The target is the rubrerythrin diiron-binding domain-containing protein from Carboxydothermus.

Target sequence: MNLDKLVEMLDKALKDEKEAELFYTEVLKATNDYLVREAFVEARHDEREHIVKISDLYRDLTGKSPVITGVLPEKVTNIKEAVQKAIKGEEAAIRDYLEIINYSTLEKVDRVIYEIRNDEIVHLEKFQALYHTL

Starting nanobody, numbered sequentially along the chain: QVQLQESGGGSVQPGGSLTLSCAASGYTFIIDAMGWFRQAPGKENEGVAAIRTNKGTTTYADSVKGRFTISRDNAKDTVYLRMNSLKPEDTAIYYCASSTHRELSLSVRLYWGQGTQVTVSS

Structure prediction before any mutation:
Amino acid sequence: MNLDKLVEMLDKALKDEKEAELFYTEVLKATNDYLVREAFVEARHDEREHIVKISDLYRDLTGKSPVITGVLPEKVTNIKEAVQKAIKGEEAAIRDYLEIINYSTLEKVDRVIYEIRNDEIVHLEKFQALYHTL
Amino acid sequence: QVQLQESGGGSVQPGGSLTLSCAASGYTFIIDAMGWFRQAPGKENEGVAAIRTNKGTTTYADSVKGRFTISRDNAKDTVYLRMNSLKPEDTAIYYCASSTHRELSLSVRLYWGQGTQVTVSS
């Protein structure tokens, strides 16, 4: 296992989590629908917690705090399309976290990233159910 | 999201062998554990063997250790249960199960197959 590569993978995960958090905030600005809001508030909360957990791993491995940046998302104008985009994002996150798990030989990384990945699977299932109601 | 299809069940005499297979399809990228439970008539559902599909770590019930081997095909989303030295008390419906968790446990959400009968009798 190359430690620099693992750190790069965590950096990318942090960036992707921040982008998801920002995107979910835009969805929440765009709708008062109770079911949509319930799903996205929960997911955004989890994304914020994931940033903390991955940052802790990053500090444990490097002795330094990560620099977390994200590209601001476009304004949400179509909720059904936004939910579909959220579904695709969650699928990508689940695959990317599996790559980290498979690459790392560290039990702490395996444990923490599996917890995060399971949250993303819950988000995926809830967004898929939501999509079918819209 | 995940569909499981078992095969390989049947009847065998004591001391015999069978191999069960379970193929996963659908959203298989969410699976981390697969394995087998069994239920004999009048008994509770019992975990038999499990494997972490990514790490390959295996676990076994005490009653089958040394006789049963769980394995996976890395290319096919398929797990196998090789059952040797079969005894009448191994008679049960065997259910393939999968989980998004690292453990295959009745305390977590499981995706289930339809079951396959294994009968061990004289």

All structures and binding outcomes here are in silico predictions, not measurements.

The first step, p.Ile30Leu/p.Asp32Phe in CDR1, makes a far better predicted binder. Leu30 keeps isoleucine's contact with target Ile121, reaches Ile94 and forms a backbone hydrogen bond to Arg117. Phe32 gives up aspartate's hydrogen bond to target Tyr114 but lies against that ring, Leu98 and Ile101. Covering this nonpolar surface probably outweighs the polar contacts lost, including binder Arg52's salt bridge to Asp110. The pair, whose effects are not separated, becomes the template.

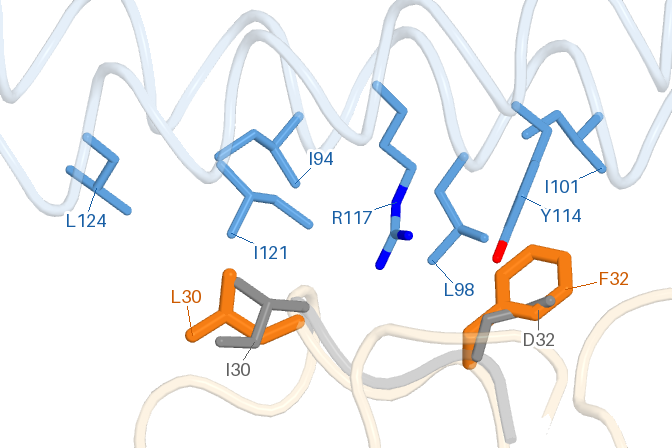
p.Ile30Leu/p.Asp32Phe near target Ile94, Leu98, Tyr114 and Ile121, with old side chains gray, new ones orange and target residues blue. Here and below, any dashes link polar atoms that lie close in one sampled model; the description keeps to bonds found in a majority of the models.

With p.Leu30Ile/p.His101Gly, predicted affinity falls sharply, and the model cannot place the nanobody reliably. Leu30 had bridged target Ile94 and Ile121, while CDR3's His101 only grazed Tyr114. Isoleucine may fit less well, or glycine may loosen the loop. The template stays.

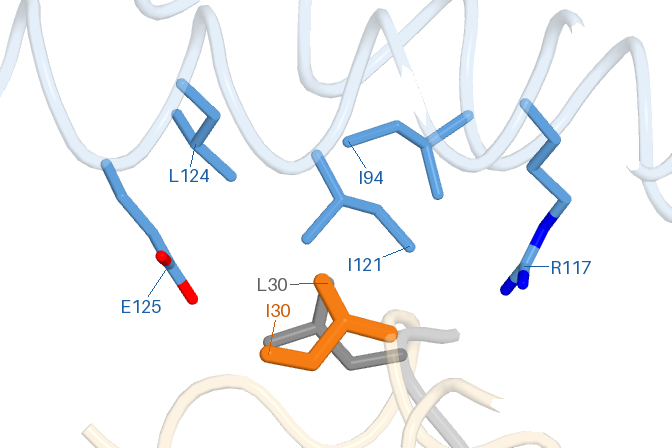
p.Leu30Ile beside target Ile94, Arg117 and Ile121.

In CDR2, p.Thr53His scores level with the template. Threonine only skimmed target Leu98 and Asn102; histidine rests on the former and hydrogen-bonds to the latter. Binder Leu30 loses Ile94, however, perhaps offsetting the gain, and Thr53 is retained.

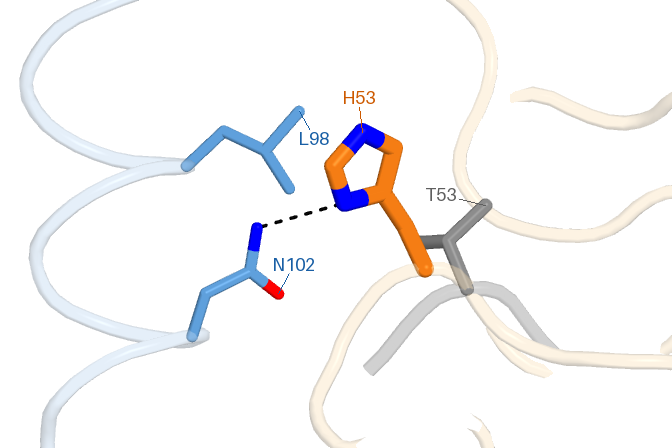
p.Thr53His beside target Leu98 and Asn102.

The CDR3 substitution p.Arg102Lys is computed to be favorable and is kept. Both residues lie along target Tyr114 and make a backbone hydrogen bond to it. Lysine preserves the positive charge with a smaller tip, but the unchanged contacts do not explain the improvement.

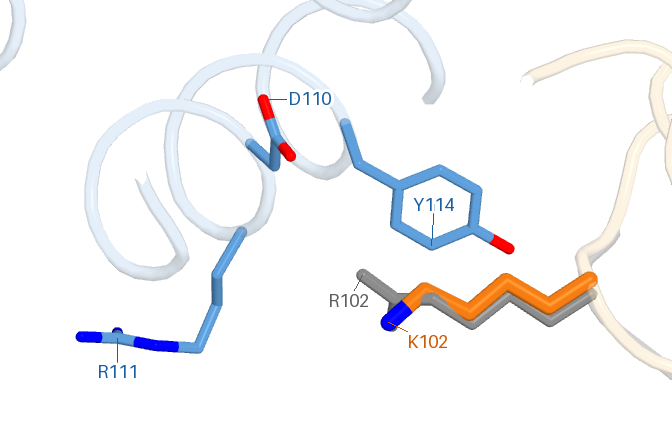
p.Arg102Lys near target Asp110, Arg111 and Tyr114.

Next door, p.His101Arg leaves predicted affinity essentially unchanged. Where histidine brushed target Tyr114, the longer arginine hydrogen-bonds to it and meets Asn118. Such polar contacts may only repay the cost of shedding water. The template keeps His101.

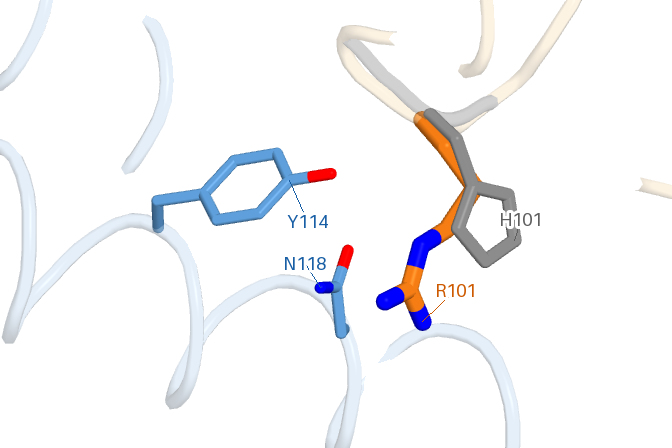
p.His101Arg beside target Tyr114 and Asn118.

The combination p.Phe29Tyr/p.Thr53Gly/p.Lys102Glu scores far below the template and is dropped. Tyr29 preserves phenylalanine's contacts with target Glu91, Ile94 and Arg95 and adds Leu124 and a hydrogen bond to Glu91, while binder Tyr27 loses its own bond to Glu91. Gly53, like threonine, hardly engages the target. Glu102 still holds Tyr114, but its negative charge near target Asp110 is a plausible, unisolated cause.

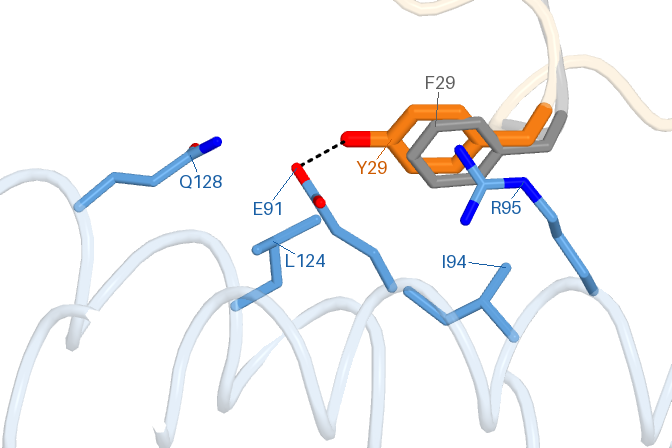
p.Phe29Tyr among target Glu91, Ile94, Arg95 and Leu124.

Predicted affinity rises with p.Asn54Thr/p.His101Arg/p.Leu106Pro, and all three enter the template. Asn54 contacted target Ile101, whereas Thr54, with its methyl group, also reaches Leu98 and Asn102. Arg101 again meets Tyr114 and Asn118, and position 106 has no lasting target contact before or after. Since Arg101 alone was neutral, Thr54 is the likeliest contributor, though proline could help by stiffening CDR3.

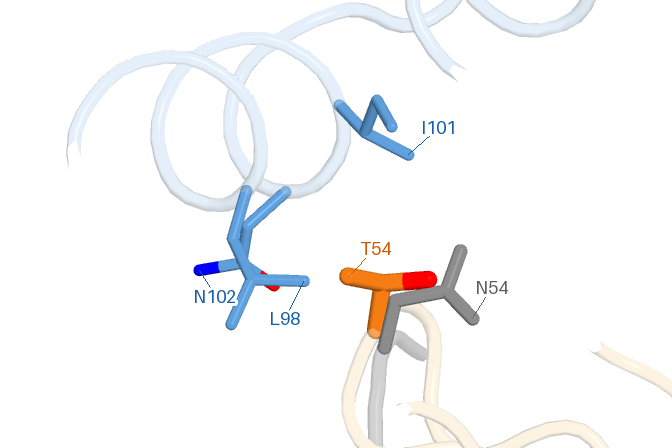
p.Asn54Thr beside target Leu98, Ile101 and Asn102.

The step p.Phe29Thr/p.Phe32Met/p.Thr53Leu is computed to be strongly unfavorable, with no dependable binding mode, and is discarded. It removes the ring covering target Glu91, Ile94, Arg95 and Leu124 and the ring covering Leu98 and Tyr114. Small threonine and flexible methionine probably cannot replace those flat surfaces, although the bulkier Leu53 may share the blame.

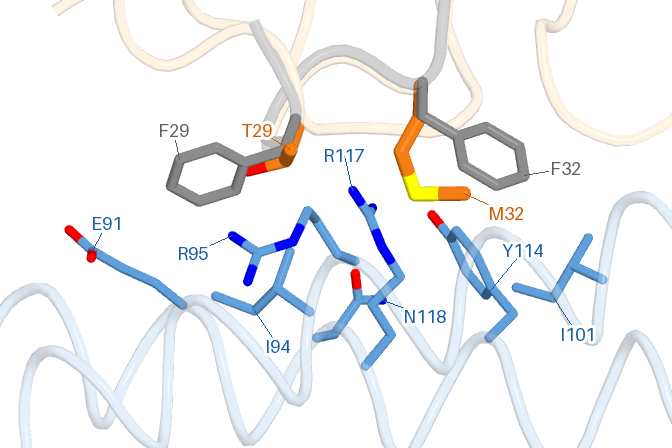
p.Phe29Thr/p.Phe32Met near target Glu91, Ile94, Arg95 and Tyr114.

In CDR3, p.Arg109Ser is computed to be neutral. The arginine only just reached target Glu125, and serine makes no sustained contact. Binder Arg101 also loses its hydrogen bond to Tyr114, suggesting that neither interaction matters much. The template is unchanged.

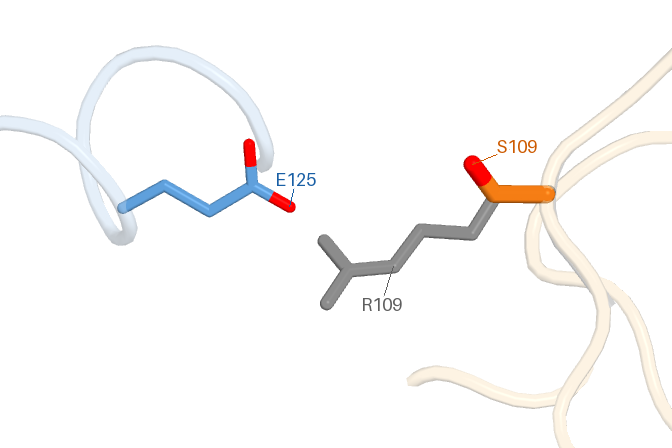
p.Arg109Ser near target Glu125.

The variant p.Phe29Ile/p.Thr53Asn/p.Thr54Pro is a poorer predicted binder and is set aside. Ile29 keeps target Glu91 and the backbone bond to Arg117 but loses Ile94, Arg95 and Leu124. Asn53 settles against Leu98 as Pro54 leaves it, and binder Thr100 comes off Ile121. Reduced nonpolar coverage is the likely cost.

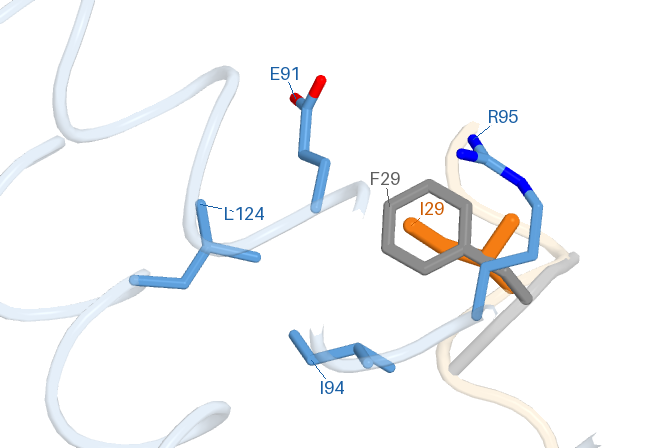
p.Phe29Ile among target Glu91, Ile94, Arg95 and Leu124.

With p.Thr53Val/p.Leu104Phe, the design scores below the template, which stands. Valine turns threonine's glancing contact with target Leu98 into a firm one, and neither residue at binder position 104 holds the target. Elsewhere, binder Arg109 gains a salt bridge to Glu125, but Lys55 loses its bond to the Ile101 backbone, Thr100 leaves Ile121 and Arg101 releases Tyr114. The larger Phe104 may disturb the loops indirectly.

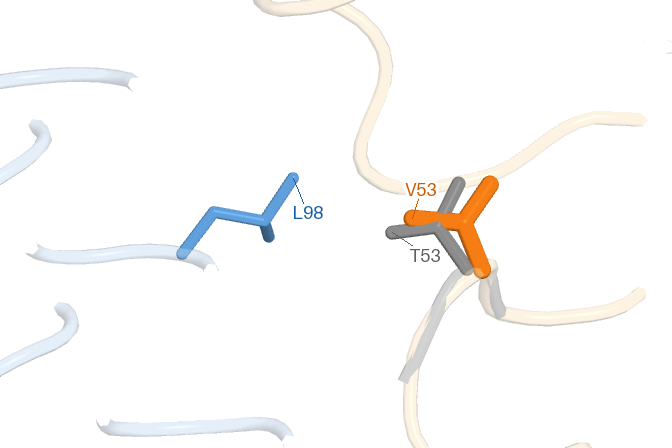
p.Thr53Val beside target Leu98.

Predicted affinity falls steeply for p.Phe29Asp/p.Thr54Tyr/p.Lys102Tyr, which yields no trustworthy complex and is not kept. Aspartate brings negative charge to where Phe29 lay against target Ile94, Leu124 and acidic Glu91. The tyrosines could also crowd Thr54's site by Leu98 and Lys102's site by Tyr114, so the cause remains unresolved.

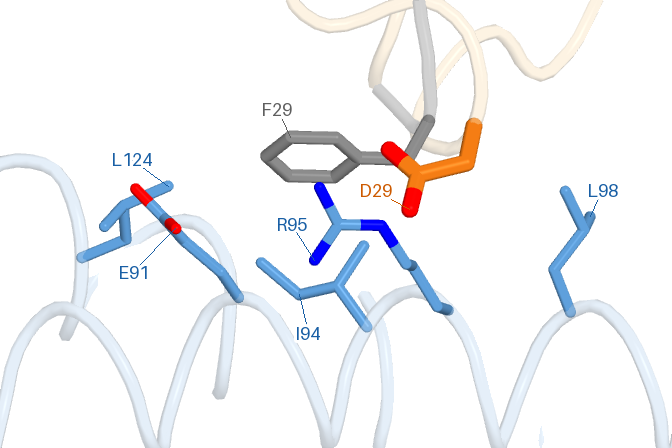
p.Phe29Asp, laid onto the earlier design's pose, near target Glu91, Ile94, Arg95 and Leu124.

The CDR2 pair p.Arg52Leu/p.Thr53Val scores above the template and replaces it. Val53 again presses on target Leu98, a natural partner for its nonpolar side chain, while binder Arg101 loses its bond to Tyr114. Neither Arg52 nor Leu52 has a steady partner on the target, so any effect there is presumably indirect. Valine also appeared in a poorer variant, so it cannot take the credit alone.

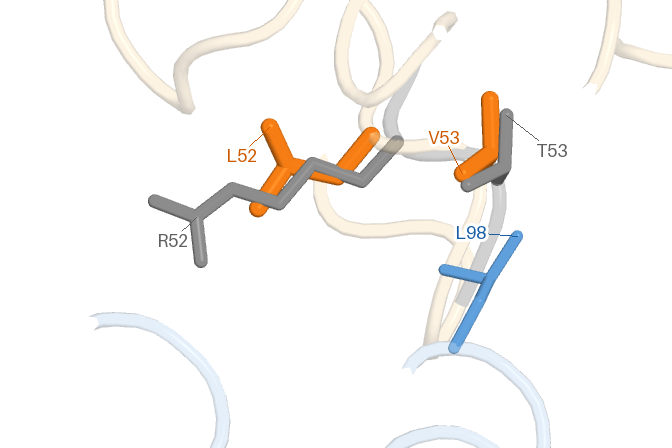
p.Arg52Leu/p.Thr53Val near target Leu98.

Back in CDR1, p.Leu30Met/p.Phe32Leu is a much poorer predicted binder, with its placement uncertain. Leu30 had spanned target Ile94 and Ile121, and Phe32 had covered Leu98 and Tyr114. Both replacements are hydrophobic, which suggests that shape matters as well. The template is retained.

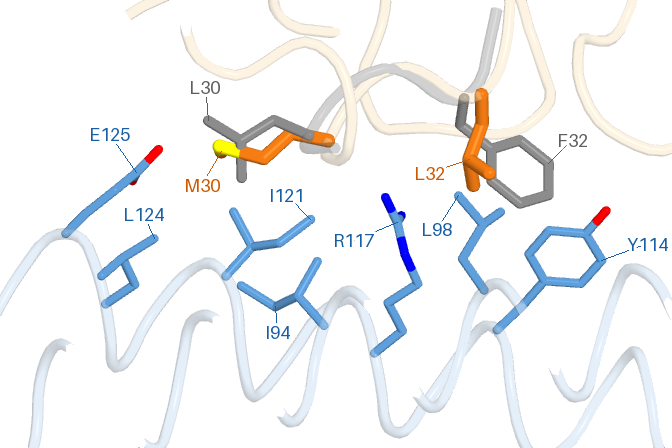
p.Leu30Met/p.Phe32Leu near target Ile94, Leu98, Tyr114 and Ile121.

The step p.Leu30Ile/p.Phe32Leu/p.Arg101Phe is computed to be strongly unfavorable and is dropped. No reliable complex emerges once the same CDR1 residues are altered, along with the arginine that rested on target Asn118. Losing the ring beside target Tyr114 is a shared suspect, but Leu32 is never tested alone.

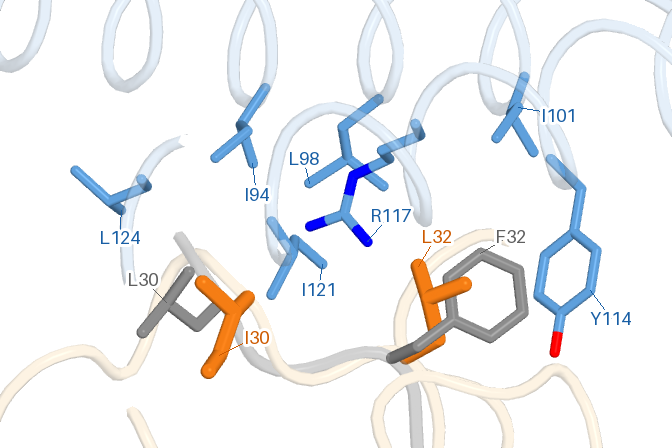
p.Leu30Ile/p.Phe32Leu near target Ile94, Leu98, Tyr114 and Ile121.

The best design carries p.Ile30Leu/p.Asp32Phe/p.Arg52Leu/p.Thr53Val/p.Asn54Thr/p.His101Arg/p.Arg102Lys/p.Leu106Pro. It is a far better predicted binder than the starting nanobody, and its interface is modelled with confidence.

Final sequence: QVQLQESGGGSVQPGGSLTLSCAASGYTFLIFAMGWFRQAPGKENEGVAAILVTKGTTTYADSVKGRFTISRDNAKDTVYLRMNSLKPEDTAIYYCASSTRKELSPSVRLYWGQGTQVTVSS

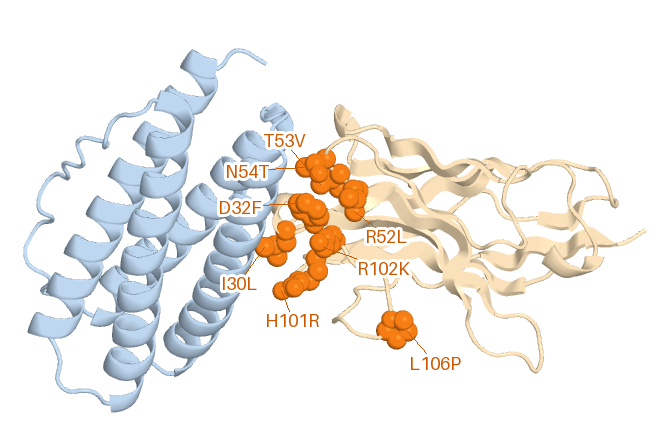
The final complex, with the target pale blue, the binder pale orange and side chains that differ from the start as orange spheres.

The predictions favor a binder that covers the target's nonpolar helical surface at Ile94, Leu98, Ile101, Tyr114, Ile121 and Leu124. CDR1 appears to carry the interface, with phenylalanine at 29 and 32, leucine at 30, and backbone hydrogen bonds to target Arg117. In CDR2, compact Val53 and Thr54 suit target Leu98 and its neighbors, while Lys55 bonds to the backbone of Ile101 and Ser104 and pairs with Asp110. In CDR3, Thr100 rests on target Ile121, and lysine is preferred to arginine at 102, against Tyr114.

The predictions discourage smaller or non-aromatic side chains at binder positions 29 and 32, replacing Leu30, and negative charge at 29 or 102, although all these warnings come from combined substitutions. Extra hydrogen bonds from positions 53 and 101 bring no computed gain by themselves, and Arg109 appears dispensable.